Reading a nanobody interface edit by edit: a greasy strand face with charged edges

The chemical problem here is a mixed surface. The target offers a strip of β-strand with oily side chains in the middle, charged side chains along the edges, and loops whose exposed backbone can hydrogen-bond. A binder has to cover the oily part without burying a charge there, and still answer the charges around it. The target is a translation elongation factor-like protein from Candidatus Peregrinibacteria, and the sequence may be just one domain of it. The binder is a nanobody, a single antibody domain that makes contact mostly through three loops: CDR1, CDR2 and CDR3.

Target sequence: MMQRLIGKVVHYYDRIGVAIIDLKEPLHVGDMVMLKKGDRIMPQRIDSIEIEHASVPAAKAGDIVGVKVDNEVHEGTVVLPG
Starting nanobody: QVQLVESGGGLVQAGDSLRLSCAASGRSSDNYFMGWFRQALGKEREFVAVITRIGNKTYYTDSVKGRFTISRDNAKNTVYLQMNSLKPEDTAVYYCARIKKIYESGVPSESDVDYWGQGTQVTVSS

Folding the sequences together gives this model.
């Protein structure tokens, strides 16, 4: 099954619930994505995107972004279209 | 808060079709993974089908594959279950559900559901 890879989680700050994601494709506030680790798939709405402590409405491939997530994630979690 | 209201159940004969509907309340973006479970008399509630928010993935329990189709209309905040070639063993109360997570290798269980509908009875006579 071929599926777009939006990005991968490279770090997670558990105190504030923020995932750091290395983007391979653009990401926009309001996007609905899926977070996949192994067999388990959870939905995630993108409510905010931060680059270098500034909120942005969108980010591009190659950006390293912070996203507040609903559930704890681990490094290697992949971000897929939801 | 989300409320889920099923409709479309009834009594039919084997081989007939029925279409169930699930009207969801609340914000449409909050109704991400939506699905159906069913419970036959004296049995545990079991997974039937689930659809992702944008509709790009659907999953079915093996016994309904090829006969049942789940779909959704996000503008109406409604999820559908088209049930074709119904069998007596499909007789159950059908519940709409919002599902917190899904698995590629397995089916969701009741613990993966955070909101249930009231249920609608489907009875299939031979």
């Amino acid at each position: 099954m071929m599926q777009r890879l939006i990005g991968k989680v490279v770090h997670y700050y558990d105190r504030i619930g923020v995932a750091i994601i290395d983007l391979k494709e653009p990401l926009h506030v309001g996007d609905m994505v899926m977070l996949k680790k192994g067999d388990r798939i959870m939905p995630q709405r993108i409510d905010s995107i931060e680059i270098e402590h500034a909120s942005v409405p969108a980010a591009k491939a190659g950006d390293i972004v912070g996203v507040k997530v609903d559930n704890e994630v681990h490094e290697g979690t992949v971000v897929l279209p939801g | 808060q989300v409320q889920l209201v099923e409709s479309g159940g009834g009594l039919v004969q084997a081989g007939d079709s029925l279409r169930l509907s699930c009207a969801a309340s609340g914000r449409s973006s909050d109704n991400y993974f939506m699905g159906w479970f069913r419970q036959a008399l004296g049995k545990e509630r079991e997974f039937v089908a689930v659809i992702t928010r944008i509709g790009n993935k659907t999953y079915y329990t093996d016994s309904v594959k090829g006969r049942f189709t789940i779909s959704r209309d996000n503008a109406k905040n409604t999820v559908y279950l088209q049930m074709n070639s119904l069998k007596p063993e499909d007789t159950a109360v059908y519940y709409c559900a919002r599902i917190k997570k899904i698995y590629e290798s397995g089916v969701p269980s009741e613990s993966d559901v955070d909101y249930w509908g009231q249920g609608t009875q489907v009875t299939v006579s031979s």

Numbering is sequential along each chain, not an antibody scheme. On the target, Met32, Met34, Ile41, Met42 and Pro43 make up the oily part. Lys36, Asp39, Arg40 and Arg45 supply charge, while Gln3, Pro81 and Gly82 sit in or next to loops. Everything below, structures and changes in binding alike, is a model's prediction; none of it was measured. Each mutant is built on the working design, meaning the best one so far, so try guessing each result from the edits before reading on.

1. The first mutant carries I54S/K101M, one edit in CDR2 and one in CDR3. Predicted affinity increases plainly, and both edits enter the working design. The starting nanobody has no reliable modelled pose, so the old contacts of Ile54 and Lys101 are unknown. In the new model, the Ser54 side chain hydrogen-bonds to the backbone of target Gly82, and Met101 lies against target Arg40 and Met42. Replacing a lysine that would sit near Arg40 with a neutral, oily side chain probably helps, though the two edits are not separated.

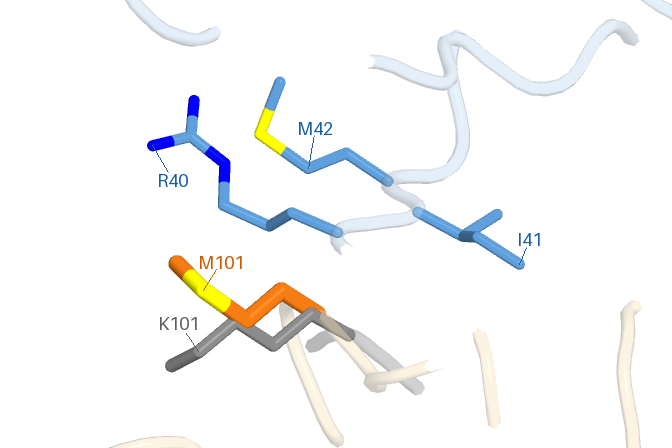
Close-up of K101M, with the old side chain in gray, the new one in orange and target residues Arg40, Ile41 and Met42 in blue. The close-ups each come from a single predicted structure, whose polar contacts are dashed; the description keeps to bonds found in a majority of the models.

2. Next comes Y32T/K57Y/I102G, with one edit in each CDR. Predicted affinity decreases sharply, so the working design stays as it was. Before the edits, binder Tyr32 only grazes target Pro43 and Asp70, Lys57 rests along Met34, and Ile102 both pairs backbone to backbone with Ile41 and covers its side chain. The mutant has no pose that can be trusted, so its new contacts can't be read. Glycine has no side chain to cover Ile41, which may be part of the problem, but three edits came together and the loss can't be assigned to one.

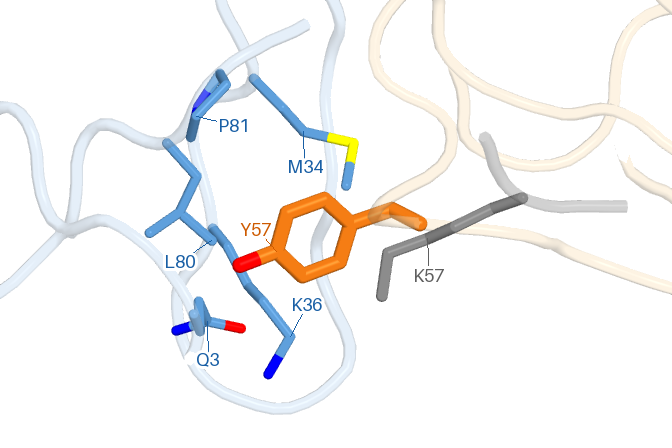
Close-up of K57Y, with target residues Gln3, Met34, Lys36, Leu80 and Pro81.

3. F33A is a single edit in CDR1. Predicted affinity decreases sharply, and the edit is dropped. In the working design, Phe33 reaches target Met34, Ile41, Met42 and Pro43, which is most of the oily strip. With alanine there, the model no longer settles on a dependable pose. Alanine is probably too small to cover that surface, and since nothing else changed, the predicted loss belongs to this edit.

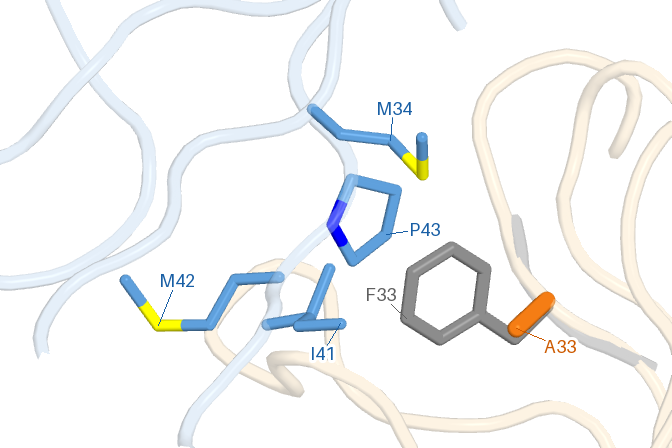
Close-up of F33A, the variant laid onto the earlier design's pose, with target residues Met34, Ile41, Met42 and Pro43.

4. S28T/N31L makes two changes in CDR1. Predicted affinity stays about the same, and the working design is kept. Position 28 has no steady contact with the target as either serine or threonine. Asn31 sits against target Met32 and Arg45, and Leu31 loses both, while the neighboring Tyr32 now rests on Met32. That new contact may make up for the lost ones.

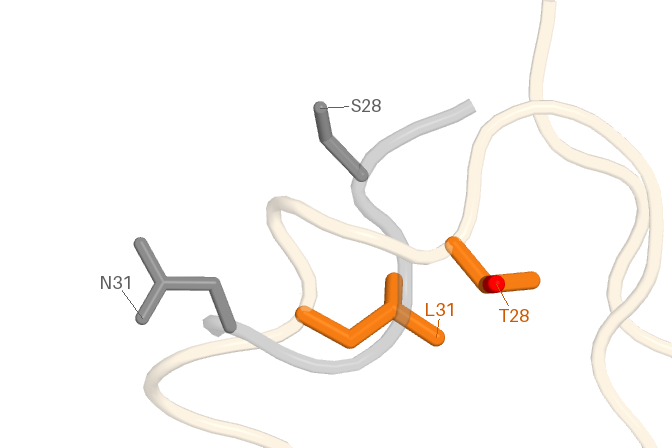
Close-up of N31L and S28T, the old binder laid onto the new pose; no target residue is close enough to be drawn.

5. This mutant combines N31L/Y32P in CDR1 with I102M in CDR3. A sharp decrease in predicted affinity follows, and none of the three is carried forward. The contacts at stake are those of Asn31 with Met32 and Arg45, the light touch of Tyr32, and the backbone pairing and side-chain cover that Ile102 gives Ile41. No reliable pose replaces them. N31L cost little alongside S28T, so suspicion falls more on the other two edits or on the combination. Proline restricts a loop's backbone, which makes Y32P a reasonable suspect but not a proven one.

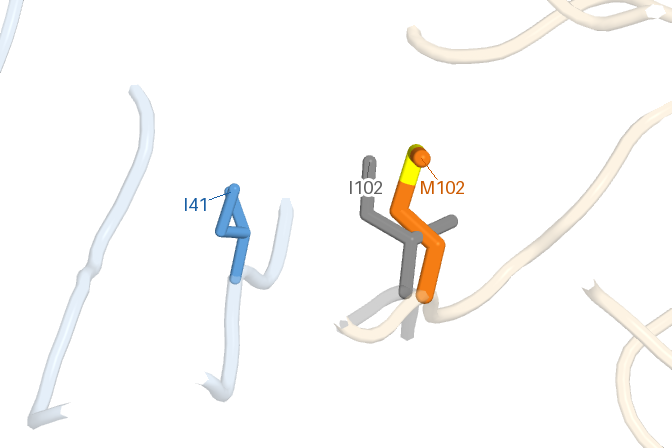
Close-up of I102M, with target residue Ile41.

6. Y32G/F33R/T52R changes two neighbors in CDR1 and one residue in CDR2. Predicted affinity decreases sharply, and the working design stands. Phe33 was covering Met34, Ile41, Met42 and Pro43, and Thr52 was resting on Met34. The mutant's pose is too uncertain to give new contacts. Two arginines bring positive charge to a mostly oily patch, which likely suits it badly, though the share of each edit is unknown.

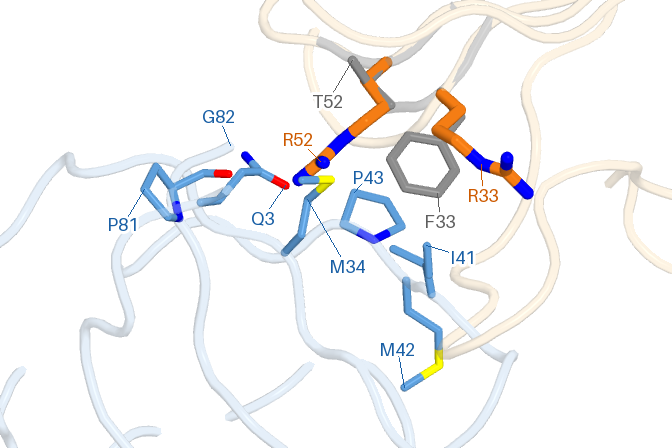
Close-up of F33R and T52R, the variant laid onto the earlier design's pose, with target residues Gln3, Met34, Ile41, Met42, Pro43, Pro81 and Gly82.

7. Y32V/T52I/G55N touches CDR1 once and CDR2 twice. Predicted affinity increases by a large margin, and all three edits join the working design. Where Tyr32 made only light contact with Pro43 and Asp70, Val32 nestles among target Met32, Met34, Pro43 and Gly82. Ile52 stays on Met34, as Thr52 did, and position 55 has no steady contact before or after. Nearby, the Arg53 side chain gives up Met32 and hydrogen-bonds to the backbone of Gly82, and Ser54 switches from the backbone of Gly82 to that of Pro81. There are costs too: Lys57 leaves Met34, and binder Arg27 ends up near target Arg45, a like charge. The likeliest reason for the gain is more oily side chain against the methionines, but the three edits are not tested apart.

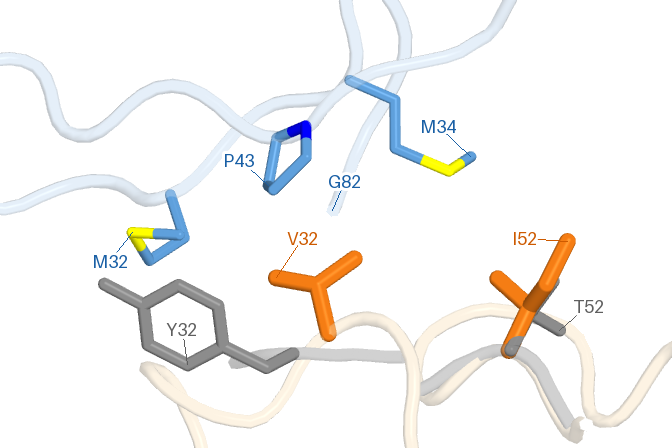
Close-up of Y32V and T52I, the old binder laid onto the new pose, with target residues Met32, Met34, Pro43 and Gly82.

8. D30F/F33L/Y103D puts two edits in CDR1 and one in CDR3. Predicted affinity decreases sharply, and the working design is unchanged. Asp30 had a salt bridge with target Arg45; Phe30 merely lies over Arg45 and Met32. Leu33 keeps only Pro43 of the four residues Phe33 touched. Tyr103, which rested on Asp39 and Arg40, becomes an aspartate that forms a salt bridge with Arg40. Elsewhere, Arg53 loses its bond to Gly82, Ser105 loses its backbone bond to Asp39, and binder Glu104 now crowds Asp39, negative against negative. An extra negative charge near Asp39 may be part of the trouble, but the loss is shared among three edits.

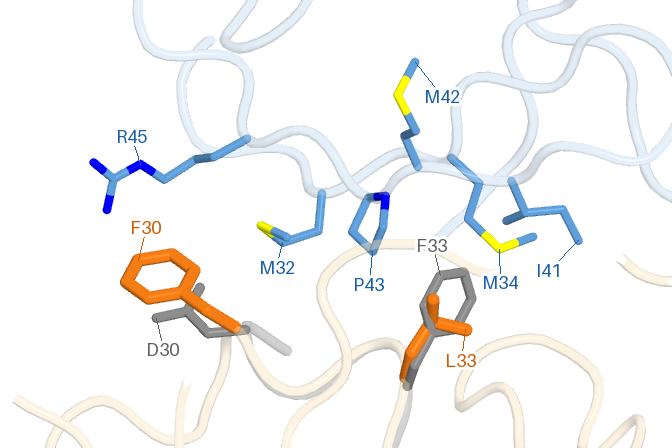
Close-up of F33L and D30F, with target residues Met32, Met34, Ile41, Met42, Pro43 and Arg45.

9. I102E is a lone edit in CDR3. Predicted affinity decreases sharply, and Ile102 stays. That isoleucine pairs with target Ile41 through the backbone and also covers its side chain. With glutamate, no trustworthy pose remains. A charged side chain is probably a poor partner for Ile41, and here the predicted loss can be pinned on the one edit.

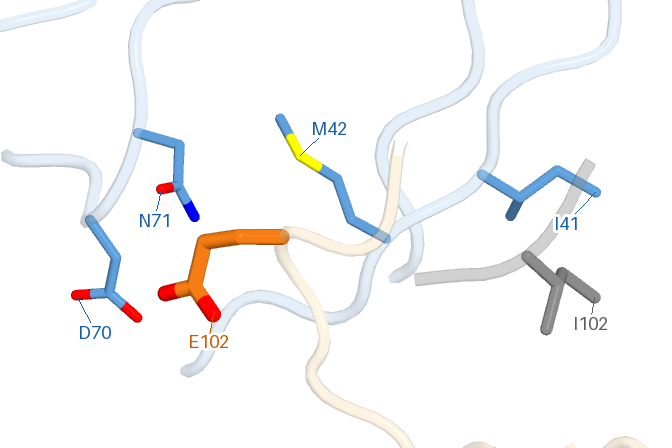
Close-up of I102E, the variant laid onto the earlier design's pose, with target residues Ile41, Met42, Asp70 and Asn71.

10. F33L returns, this time alone. Predicted affinity increases plainly, and Leu33 enters the working design. The contacts don't explain this well: Phe33 touched Met34, Ile41, Met42 and Pro43, while Leu33 keeps only Pro43. One gain is visible, a hydrogen bond from the Arg27 side chain to the backbone of target Gly30. The result also suggests that the loss in mutant 8 came from D30F, Y103D or the combination, not from F33L by itself.

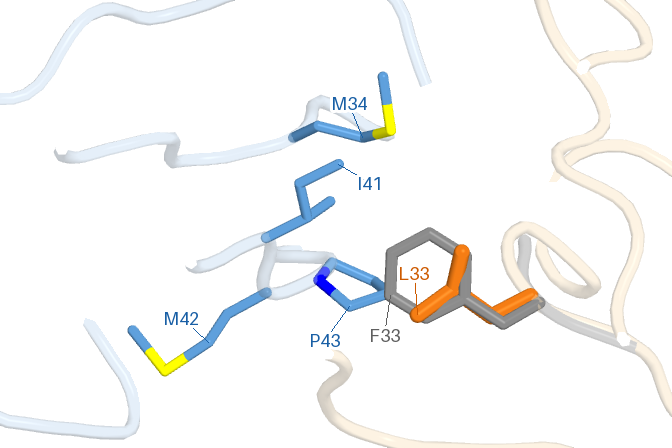
Close-up of F33L, with target residues Met34, Ile41, Met42 and Pro43.

11. I102M/Y103L/E110P places three edits in CDR3. Predicted affinity decreases plainly, and the working design holds. Met102 keeps the backbone pairing with Ile41 but loses the side-chain contact. Leu103 still lies on Asp39 and Arg40, as Tyr103 did, and position 110 has no steady contact either way. Over in CDR2, Ser54 and Asn55 both let go of target Gln3. Weaker cover of Ile41 could contribute, but this mutant can't say which edit matters.

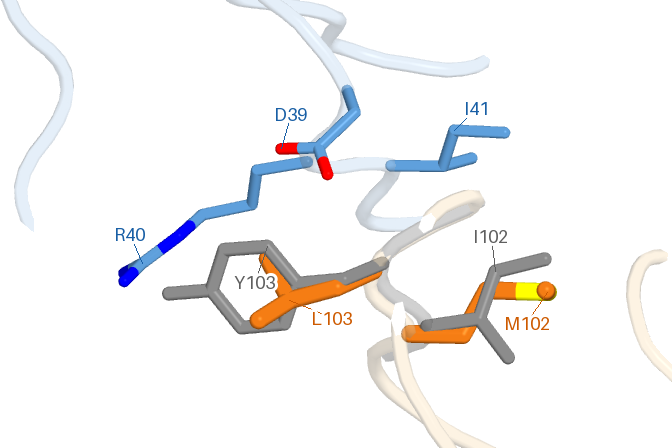
Close-up of I102M and Y103L, with target residues Asp39, Arg40 and Ile41.

12. S28T/D30G goes back to CDR1. Predicted affinity hardly moves, and the working design is kept. Position 28 again contacts nothing steadily. Asp30 gives up its salt bridge with Arg45, and Gly30 just brushes Met32. The side-chain hydrogen bonds from Arg27 to Gly30 and from Arg53 to Gly82 vanish as well. Losing this much would suggest a penalty, and the contacts don't show why none is predicted.

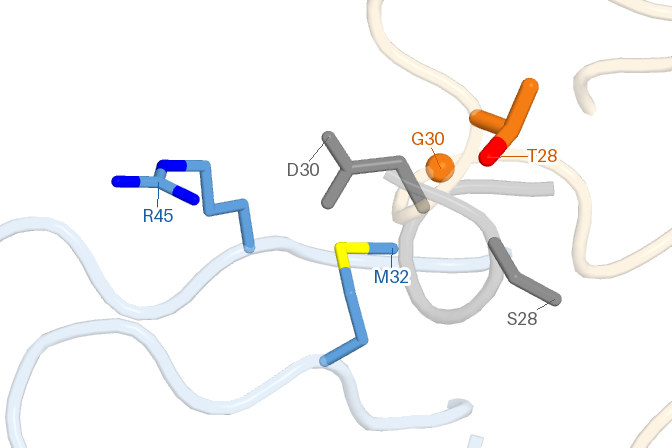
Close-up of D30G and S28T, with target residues Met32 and Arg45.

13. Y103L is tested by itself in CDR3. Predicted affinity decreases plainly, so Tyr103 remains. Both side chains rest on target Asp39 and Arg40, so the list of neighbors doesn't separate them. What leucine lacks is the aromatic ring, which can interact favorably with a positive charge such as Arg40's, and that is a plausible reason for the drop.

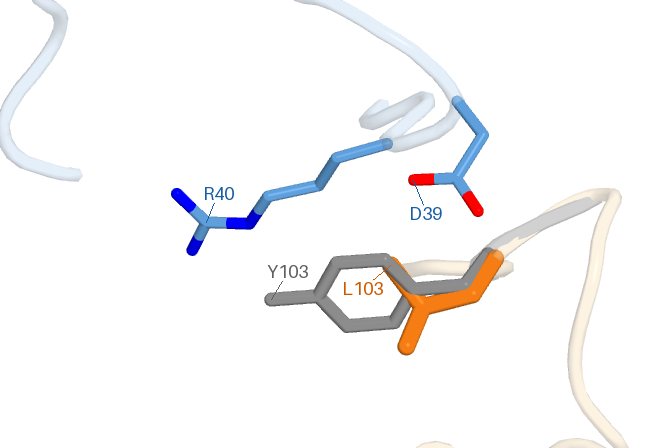
Close-up of Y103L, with target residues Asp39 and Arg40.

14. D30G/I102M pairs a CDR1 edit with a CDR3 edit. Predicted affinity decreases plainly, and neither edit is kept. Gly30 loses the salt bridge with Arg45, and the Arg27 and Arg53 hydrogen bonds go with it, just as in mutant 12, where the prediction hardly moved. Met102 keeps both the backbone pairing and the side-chain contact with Ile41. The contacts therefore don't reveal whether I102M or the pairing is at fault.

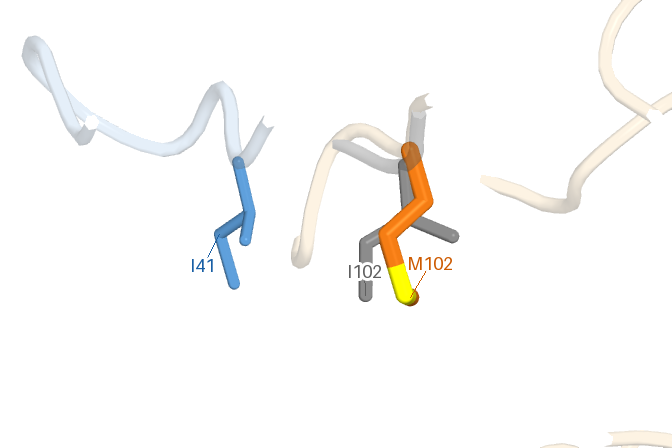
Close-up of I102M, with target residue Ile41.

15. N56G/I102M/P108V has one edit in CDR2 and two in CDR3. Predicted affinity is about level with the working design, which stays in place. Positions 56 and 108 have no steady contacts before or after. Met102 keeps its backbone pairing but not its side-chain contact with Ile41. Ser105 loses its hydrogen bonds to Asp39, while Glu104 settles against target Lys36, an opposite charge that may offset some of the loss. I102M is evidently not costly in every combination.

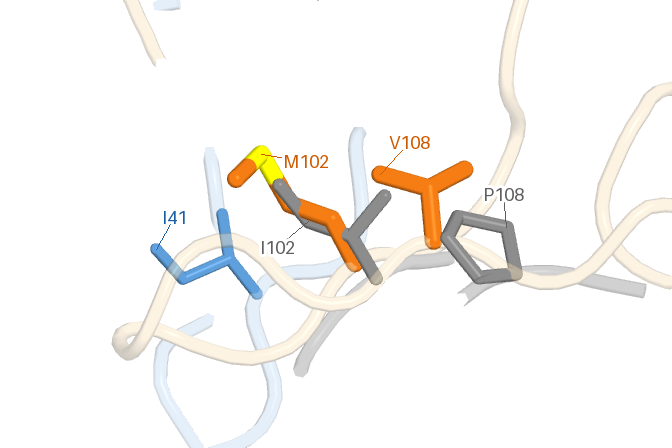
Close-up of I102M and P108V, with target residue Ile41.

16. V32A/N55Y changes CDR1 and CDR2. Predicted affinity decreases sharply, and both edits are left out. Val32 touched Met32, Met34, Pro43 and Gly82; Ala32 keeps only Pro43. Tyr55 stays on Gln3, as Asn55 did, and adds a hydrogen bond to it. The whole pose shifts: Tyr103 and Asp112 pick up polar contacts with Arg40, while Arg27, Arg53 and Ser54 lose their hydrogen bonds. Alanine is probably too small to fill the space valine occupied, though N55Y may share the blame.

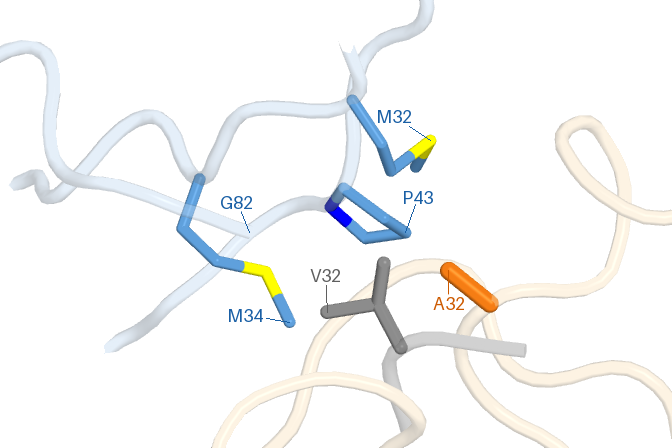
Close-up of V32A, with target residues Met32, Met34, Pro43 and Gly82.

The best design overall is therefore the one from mutant 10. It differs from the start by Y32V, F33L, T52I, I54S, G55N and K101M, and its predicted affinity is far higher than the starting design's.

Final nanobody: QVQLVESGGGLVQAGDSLRLSCAASGRSSDNVLMGWFRQALGKEREFVAVIIRSNNKTYYTDSVKGRFTISRDNAKNTVYLQMNSLKPEDTAVYYCARIKMIYESGVPSESDVDYWGQGTQVTVSS

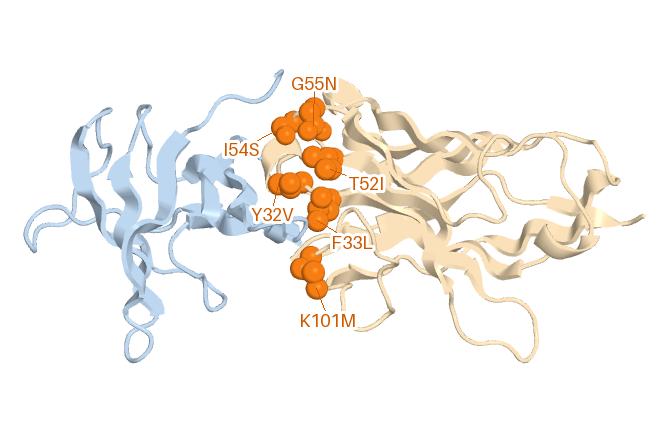
The whole final complex, with the target in pale blue, the binder in pale orange and the side chains that differ from the start as orange spheres.

What do the predictions favor against this target? In CDR1, an oily side chain of middling size at 33: leucine beats phenylalanine, and alanine alone is sharply worse. Position 32 seems to want valine's bulk on the methionines, though it was never tested alone. In CDR2, isoleucine at 52 fits Met34, and a small polar Ser54 reaches the loop around Pro81 and Gly82; both arrived with other edits. In CDR3, Met101 covers Arg40 and Met42, Ile102 holds Ile41, and Tyr103 should stay aromatic. Glu104 answers Lys36 and Ser105 bonds to Asp39 in the final model, but neither was varied.

The clearest thing to avoid is a charge at 102, where glutamate fails alone; arginine at 33 or 52 looks unwise too, on the evidence of one combined mutant. Methionine at 102 gives mixed results. The salt bridge from Asp30 to Arg45 looks important on paper, yet glycine there, alongside S28T, costs almost nothing in the prediction. A contact in a model is a reason to test a residue, not proof that it matters.